Side-chain changes at the interface between an antibody Fv and a Deinococcus DUF104 protein

The starting design is an antibody Fv that sits across the helical face of a DUF104 domain-containing protein from Deinococcus and reaches onto an adjoining loop. All structures and effects described here are predictions, evaluated by computer at the interface and never measured.

Target sequence: MVLKTEVYRGKTIEVRAVAAHEPEVVGSGVVGSMVEVLIDGQATAGPQPLPTLDVMEIYLQSARNHIDHTQ

Starting Fv: VH: EVQLLESGGGLVQPGGSLRLSCAASGFYGILSYDNWVRQAPGKGLEWVSSIEIPSGGTYYADSLKGRFTISRDNSKNTLYLQMNSLRAEDTAVYYCARSKPLYIDIWGQGTLVTVSS VL: QSVLTQPPSASGTPGQRVTISCTGTSSNVDALPSVSWYQQLPGTAPKLLIYGNSLRASGVPNRFSGSKSGTSASLAISGLRSEDFADYYCGTLDSSSWSWVFGGGTRLEIK

In silico complex, binder last:
């Protein structure tokens, strides 16, 4: 469900697994979870592929940048 | 299906100004960034600028900062690039492109800017 | 002057395999799993082939594959066909500036 949570400048960033995905949608093979990125419970980007856990940092930094631009 | 269409390219003298537009048709869903990427004749791709959707946060290549301004009209789903103090080295095809955090997945067909006396 | 280094050209014959290298730094290629590869056919816009270091975009044949080790990434094309004649660019996020950087491009010729 929730794969990662972080508090950044008083906002809660969550990366959540999205229910079932079709393998063909995200390239030629079985891909890991599809995820959503949420800030204080509101989705800021639609479903994104999470092929490996180290991709998580890209989504977290994108969320931090978003928070920085809206402060 | 989303399509991007650039316009506003043309011939301009050094020191001149030009405003590029990129109209989106169709709905892409939640977008993270709009981008300008340019390609000088016979050369490679060069990222110019990005704007985060919907926050409006902007990013620029260091060499172009101060001369170019990226902006977006969210109600018209239209991206702009204001180019001032143009130089011969700014001659290029300018692509608009949409990206998610991990990759750039949608490209327009480009608009040619020629800066020449 | 490109941030990422690619060979300017590569060649192969139909049916063979070719690889195209992309060398960067600890702040870009080796910092985030964000290496992507773009194909630009003559006279056309770039098209995404590979993202996340090794994932194929929708509709891209499995004879295209990507890999990364350290500060170096590679695009491999097996079963070469005449339609693979194009320029190929690597791109990635730079972790220090949060901006895209590209290689100078590799022109692949099919002989």
């Amino acid at each position: 469900m929730v794969l990662k949570t972080e508090v950044y400048r008083g906002k809660t960033i969550e990366v959540r697994a999205v229910a079932a995905h079709e393998p063909e949608v995200v390239g030629s093979g079985v891909v890991g979870s599809m995820v959503e990125v949420l800030i204080d419970g509101q989705a800021t980007a639609g479903p994104q592929p999470l092929p490996t856990l180290d991709v998580m940092e890209i989504y977290l930094q994108s969320a931090r940048n978003h928070i920085d631009h809206t402060q | 299906e989303v399509q991007l269409l650039e316009s506003g390219g043309g011939l301009v003298q050094p020191g001149g100004s030009l405003r590029l537009s990129c109209a989106a048709s169709g709905f892409y869903g939640i977008l993270s960034y709009d981008n300008w990427v340019r390609q000088a004749p016979g050369k490679g791709l060069e990222w110019v600028s990005s704007i985060e959707i919907p926050s409006g946060g902007t990013y620029y290549a260091d060499s172009l900062k101060g001369r170019f301004t990226i902006s977006r009209d969210n109600s018209k789903n239209t991206l702009y690039l204001q180019m001032n103090s143009l130089r011969a080295e700014d001659t290029a095809v300018y692509y608009c492109a949409r990206s998610k955090p991990l990759y750039i997945d949608i490209w327009g067909q480009g608009t040619l800017v020629t800066v020449s006396s | 002057q490109s941030v990422l280094t690619q060979p300017p050209s590569a060649s192969g014959t139909p049916g063979q395999r070719v690889t195209i290298s992309c060398t960067g730094t600890s702040s870009n290629v080796d910092a985030l799993p964000s290496v992507s590869w773009y194909q630009q056919l003559p006279g056309t816009a770039p098209k995404l082939l590979i993202y996340g270091n090794s994932l194929r975009a929708s509709g891209v044949p499995n004879r295209f594959s990507g890999s990364k080790s350290g500060t170096s990434a590679s695009l491999a094309i097996s079963g070469l066909r005449s339609e693979d004649f194009a320029d190929y660019y690597c791109g990635t996020l730079d972790s220090s500036s949060w901006s895209w950087v590209f290689g100078g491009g590799t022109r692949l010729e099919i002989k």

Numbering runs sequentially along each chain, without an antibody scheme. Binder residues are labeled heavy or light, and all others belong to the target.

Heavy Ile30 rests on Thr44 and Ala45 in the target loop. Along the helix, heavy Tyr33 hydrogen-bonds to Ser62, heavy Glu52 hydrogen-bonds to His66 and His69, and heavy Pro101 and heavy Leu102 cover Val55, Tyr59 and Ser62. Light Leu32, light Pro33 and light Trp98 gather around Ile58, while light Tyr51 and light Leu55 meet Pro49 and Pro51. This design is the first baseline, and each candidate is built on the current baseline and compared with it.

The first candidate makes three changes in CDR-H1: glutamate in place of heavy Gly29, glutamine in place of heavy Ile30 and threonine in place of heavy Ser32. Of the old residues, only the isoleucine holds a steady contact, on Thr44 and Ala45. The modelled interaction gets stronger, and the candidate becomes the baseline. Heavy Glu29 hydrogen-bonds to the backbone of Gly46, and heavy Gln30 forms main-chain hydrogen bonds with Thr44 and Ala45, while the threonine has no lasting partner. Heavy Pro54 and heavy Ser55 also settle on His66. Pairing with the target loop's backbone may explain the gain, though no single change can be credited.

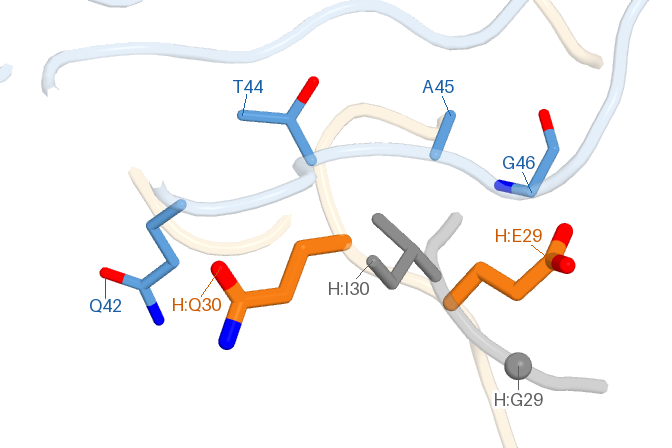
Glutamine in place of heavy Ile30 and glutamate in place of heavy Gly29 near target Gln42, Thr44, Ala45 and Gly46, with the old binder laid onto the new pose, old side chains gray, new ones orange and target residues blue. Throughout, dashed lines are the polar contacts of just the one model drawn; the discussion ignores those that don't recur across predictions.

The next candidate has isoleucine in place of heavy Gln30, which pairs with the loop backbone, and alanine in place of heavy Gly57, a CDR-H2 residue that only grazes His69. The predicted loss is large, and the baseline stands. No reliable pose emerges, so there are no new contacts to read, and either change could be responsible.

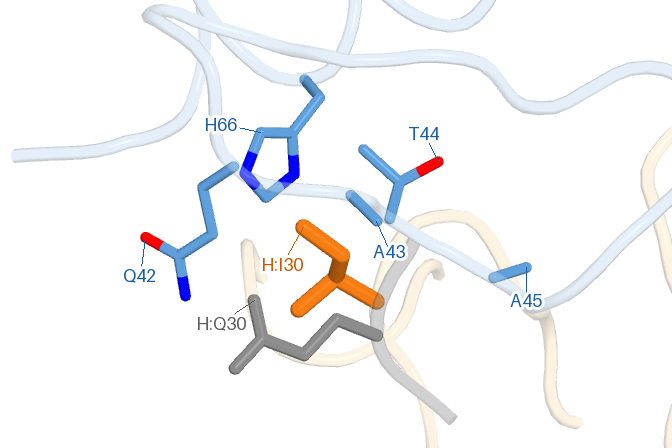
Isoleucine in place of heavy Gln30, with target Gln42, Ala43, Thr44, Ala45 and His66.

Leucine in place of heavy Glu52 is then paired with arginine in place of heavy Lys100. The glutamate lies against Asn65 and hydrogen-bonds to His69, and the lysine, in CDR-H3, rests on Gln48. This candidate underperforms badly in silico and is set aside. The complex cannot be placed with confidence. Leucine cannot accept a hydrogen bond from histidine, which is one plausible cause, but the bulkier arginine may also contribute.

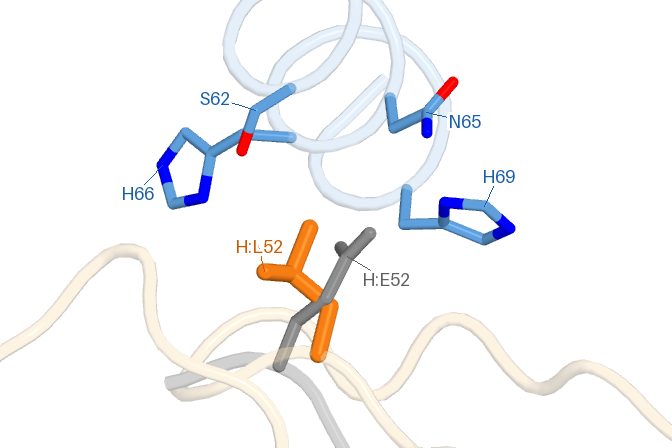
Leucine in place of heavy Glu52, facing target Ser62, Asn65, His66 and His69.

Another pairing puts tyrosine in place of heavy Leu31 and threonine in place of heavy Pro54. Both old residues touch His66, and the leucine also packs on Thr44 and pairs with its backbone. The combination is computed to be highly unfavorable and is not kept. Its pose is too uncertain to interpret. An aromatic ring may be too large for the space between the target's loop and helix, although that effect is not separated from the threonine's.

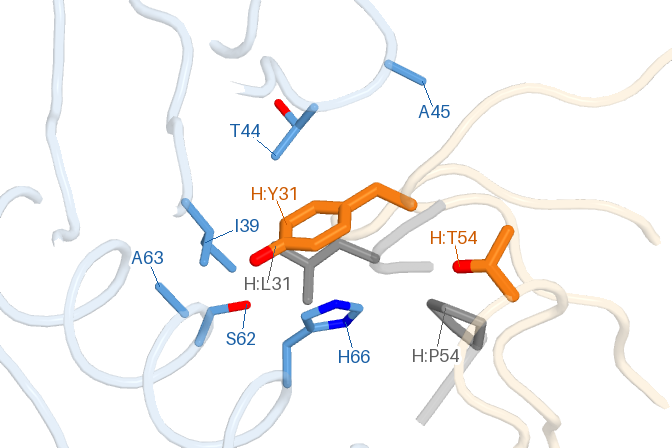
Tyrosine in place of heavy Leu31 and threonine in place of heavy Pro54, among target Ile39, Thr44, Ala45, Ser62, Ala63 and His66.

Isoleucine in place of heavy Gln30 is now tried alone, at the residue that bonds to the backbone of Thr44 and Ala45. The predicted effect is negative, so the glutamine stays. The isoleucine still touches Thr44, but the main-chain bonds disappear and heavy Ser55 leaves His66. Since those bonds do not involve the side chain, the branched residue probably shifts how the loop sits in this setting. The milder loss also suggests that the alanine at heavy position 57 contributed to the earlier, larger one.

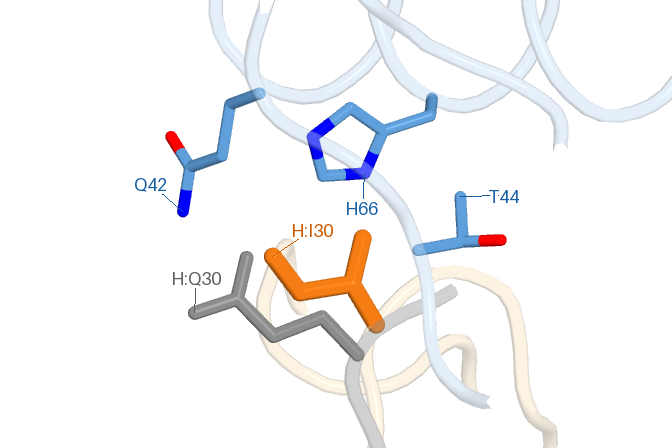
Isoleucine in place of heavy Gln30, beside target Gln42, Thr44 and His66.

The following candidate carries glycine in place of heavy Glu29, which bonds to the Gly46 backbone, and valine in place of heavy Pro54, which lies on His66. The result is a predicted gain, and both changes enter the baseline. The glycine merely brushes Ala45, and the valine keeps the His66 contact. Heavy Gln30 now reaches His66, heavy Leu31 reaches Ala63, and heavy Glu52 moves its hydrogen bond from His69 to His66, while heavy Tyr33 loses its bond to Ser62. Closer gathering around His66 appears to outweigh the lost polar contacts, perhaps because removing a proline and adding a glycine lets both loops adjust.

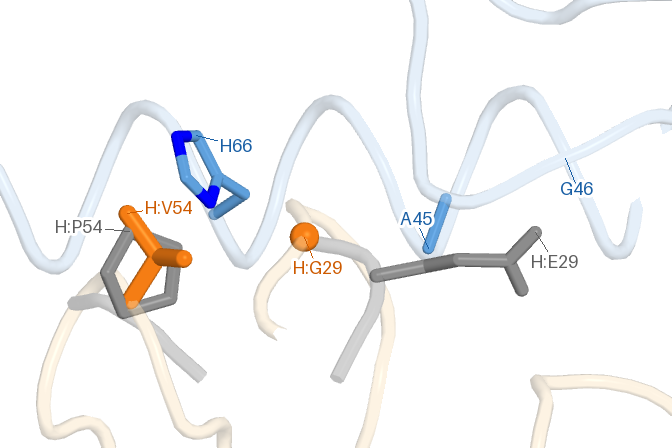
Glycine in place of heavy Glu29 and valine in place of heavy Pro54, with target Ala45, Gly46 and His66.

Next come glutamine in place of heavy Thr32, which skims Ala45, and phenylalanine in place of heavy Tyr59, which packs on His69. The modelled interaction gets weaker, and neither is retained. The glutamine makes fuller contact with Ala45, but the phenylalanine only just reaches Asn65 and His69. The tyrosine hydroxyl may help the ring meet this polar end of the helix, though the glutamine could equally carry the cost.

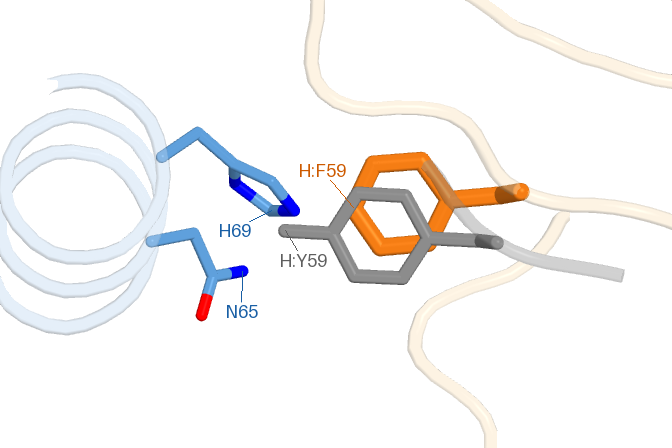
Phenylalanine in place of heavy Tyr59, near target Asn65 and His69.

A candidate spanning both chains has threonine in place of heavy Val54, glycine in place of heavy Pro101 and phenylalanine in place of light Leu55. The old residues pack, respectively, on His66, on target Tyr59 and Ser62, and on Pro51. It underperforms in silico, leaving the baseline as it is. The phenylalanine extends to Thr52 as well as Pro51, but the threonine and glycine are left with only faint contact to the helix. Extra packing at the rim seemingly fails to repay thinner packing at the center.

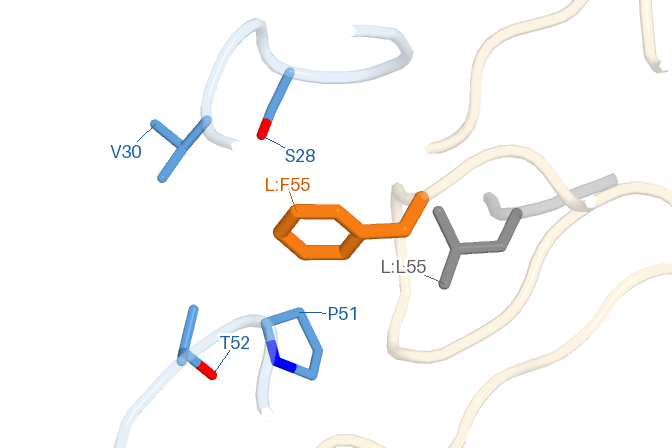
Phenylalanine in place of light Leu55, with target Ser28, Val30, Pro51 and Thr52.

Serine in place of heavy Leu102 alters a CDR-H3 residue that packs on Val55. The change is computed to be favorable and is carried forward. The serine lies against target Tyr59 and hydrogen-bonds to it, and heavy Glu52 adds packing on His66. Light Leu32, light Leu55 and heavy Tyr59 lose their contacts with Ile58, Pro51 and His69, respectively. A small hydroxyl-bearing residue probably suits the neighboring tyrosine better than leucine does, and may let the Fv settle differently.

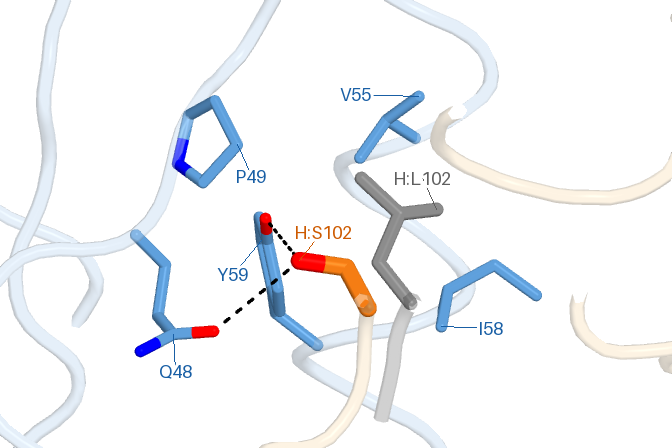
Serine in place of heavy Leu102, surrounded by target Gln48, Pro49, Val55, Ile58 and Tyr59.

Isoleucine in place of heavy Leu31 is combined with serine in place of heavy Glu52. The leucine by now nestles among Val37, Thr44, Ser62, Ala63 and His66, and the glutamate both packs on His66 and hydrogen-bonds to it. The predicted effect is strongly negative, and both old residues remain. No dependable binding arrangement is found. Isoleucine branches closer to the backbone and may fit the hollow poorly, while serine is probably too short to reach the histidine.

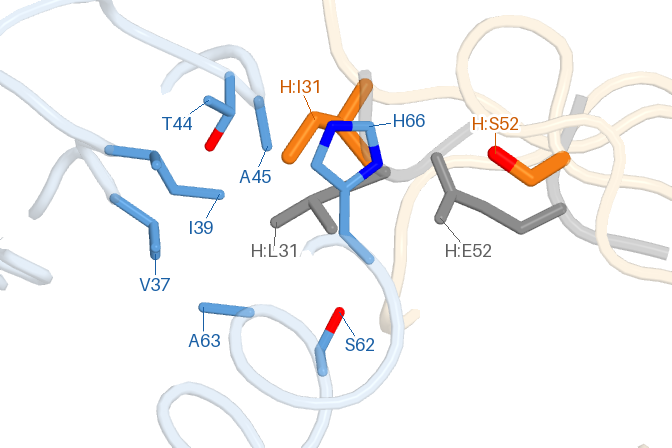
Isoleucine in place of heavy Leu31 and serine in place of heavy Glu52, with target Val37, Ile39, Thr44, Ala45, Ser62, Ala63 and His66.

Glycine in place of heavy Glu52 is a lone change at that same partner of His66. A large predicted loss follows, and the glutamate is kept. The glycine makes no steady contact, and heavy Tyr103 comes off Pro49, although heavy Gln30 gains a backbone bond with Thr44. Together with the leucine and serine candidates, this suggests that the position needs both length and a hydrogen-bond acceptor.

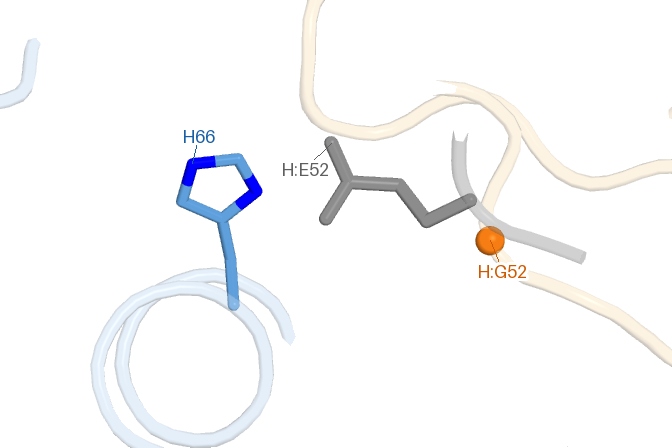
Glycine in place of heavy Glu52, opposite target His66.

Alanine in place of heavy Gly57, the residue that lightly touches His69, is also examined by itself. The modelled interaction gets much weaker, and the baseline is unchanged. The added methyl group packs on His69, while heavy Pro101 loses target Tyr59. The contacts hardly account for so large an effect. The loop may need a backbone shape that only glycine adopts easily, which would also fit the earlier alanine-containing candidate.

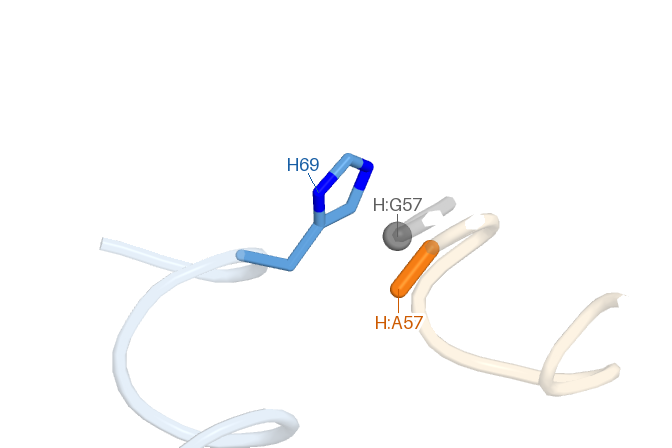
Alanine in place of heavy Gly57, next to target His69.

The next candidate takes isoleucine in place of heavy Gln30, which currently packs on Thr44 and His66 and pairs with the Ala45 backbone. It outperforms the baseline in silico and replaces it. The isoleucine keeps both packing partners, extends to Leu38, Ile39, Gln42 and Ala43, and forms its main-chain bond with Ala43. The same change was unfavorable before heavy Gly29, heavy Val54 and heavy Ser102 were present together. That setting apparently lets it reach the nonpolar strand residues, whereas earlier isoleucines here touched only the target loop.

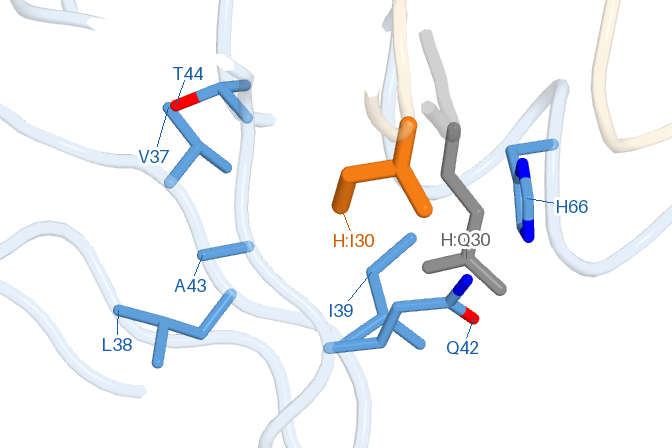
Isoleucine in place of heavy Gln30, among target Val37, Leu38, Ile39, Gln42, Ala43, Thr44 and His66.

Arginine in place of heavy Ser55 changes a small CDR-H2 residue lying on His66. The predicted loss is severe, so the serine remains. The candidate yields no trustworthy pose. A long, positively charged side chain may crowd the histidines or compete with them for heavy Glu52.

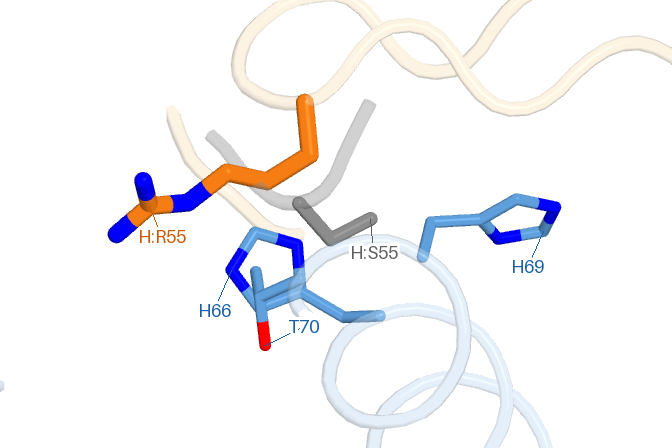
Arginine in place of heavy Ser55, near target His66, His69 and Thr70.

A further candidate puts phenylalanine in place of heavy Gly29, which skirts Ala43, Thr44 and Ala45, and leucine in place of heavy Pro101, which packs on target Tyr59 and Ser62. The pair is computed to be strongly unfavorable and is dropped. The phenylalanine lies on Thr44 and Ala45, and the leucine on Val37, Gln48 and target Tyr59. However, heavy Ile30 loses Leu38, heavy Lys100 loses Gln48 and heavy Tyr103 loses Pro49. The added bulk seems to displace established contacts, though the share of each change is unknown.

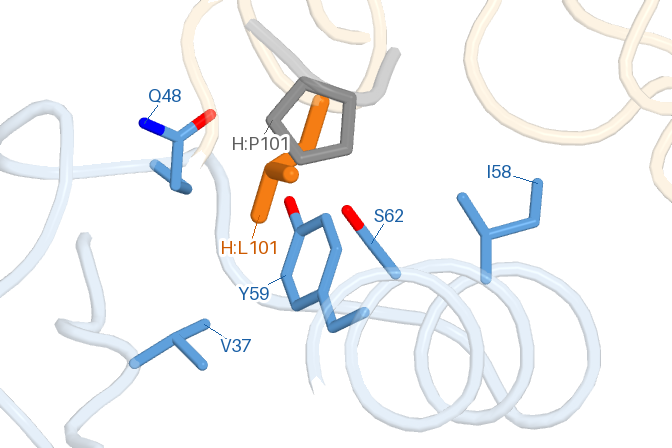
Leucine in place of heavy Pro101, with target Val37, Gln48, Ile58, Tyr59 and Ser62.

The best design overall is the baseline that results from restoring heavy Ile30. It far outperforms the start in silico, and its interface is predicted with confidence. It differs from the start only by heavy Thr32, heavy Val54 and heavy Ser102.

Best Fv: VH: EVQLLESGGGLVQPGGSLRLSCAASGFYGILTYDNWVRQAPGKGLEWVSSIEIVSGGTYYADSLKGRFTISRDNSKNTLYLQMNSLRAEDTAVYYCARSKPSYIDIWGQGTLVTVSS VL: QSVLTQPPSASGTPGQRVTISCTGTSSNVDALPSVSWYQQLPGTAPKLLIYGNSLRASGVPNRFSGSKSGTSASLAISGLRSEDFADYYCGTLDSSSWSWVFGGGTRLEIK

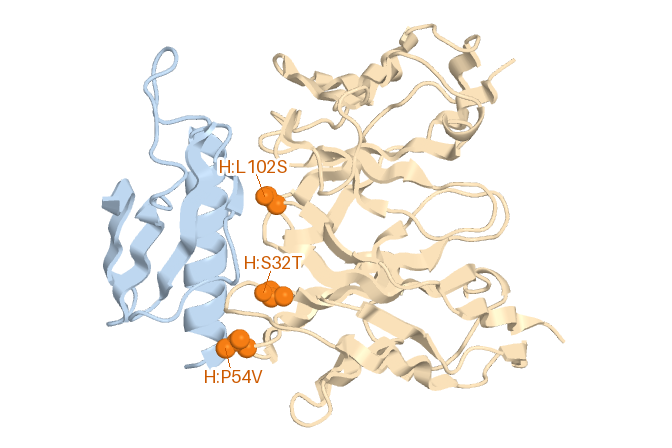
The whole final complex, with the target pale blue, the binder pale orange and the side chains that differ from the start as orange spheres.

The predictions favor a binder that encloses His66 and fills the space between the helix and the Val37 to Thr44 segment with aliphatic side chains. Heavy Ile30 and heavy Leu31 do this filling, with the isoleucine favored only where it can reach the strand. His66 is best served by a long hydrogen-bond acceptor, heavy Glu52, alongside compact heavy Val54 and heavy Ser55. Heavy Pro101 covers target Tyr59 and Ser62, and serine is preferred to leucine at heavy position 102, although its bond to the tyrosine is not among the steady contacts of the best design. Heavy Lys100 on Gln48, heavy Tyr103 and light Tyr51 on Pro49, and light Pro33 and light Trp98 on Ile58 complete the interface.

The clearest things to avoid, by these predictions, are removing the heavy Glu52 side chain, adding even a methyl group at heavy Gly57, and placing arginine at heavy position 55. Aromatic rings at heavy positions 29 and 31, and replacements for heavy Pro101, also look unpromising, though they are tested only alongside other changes.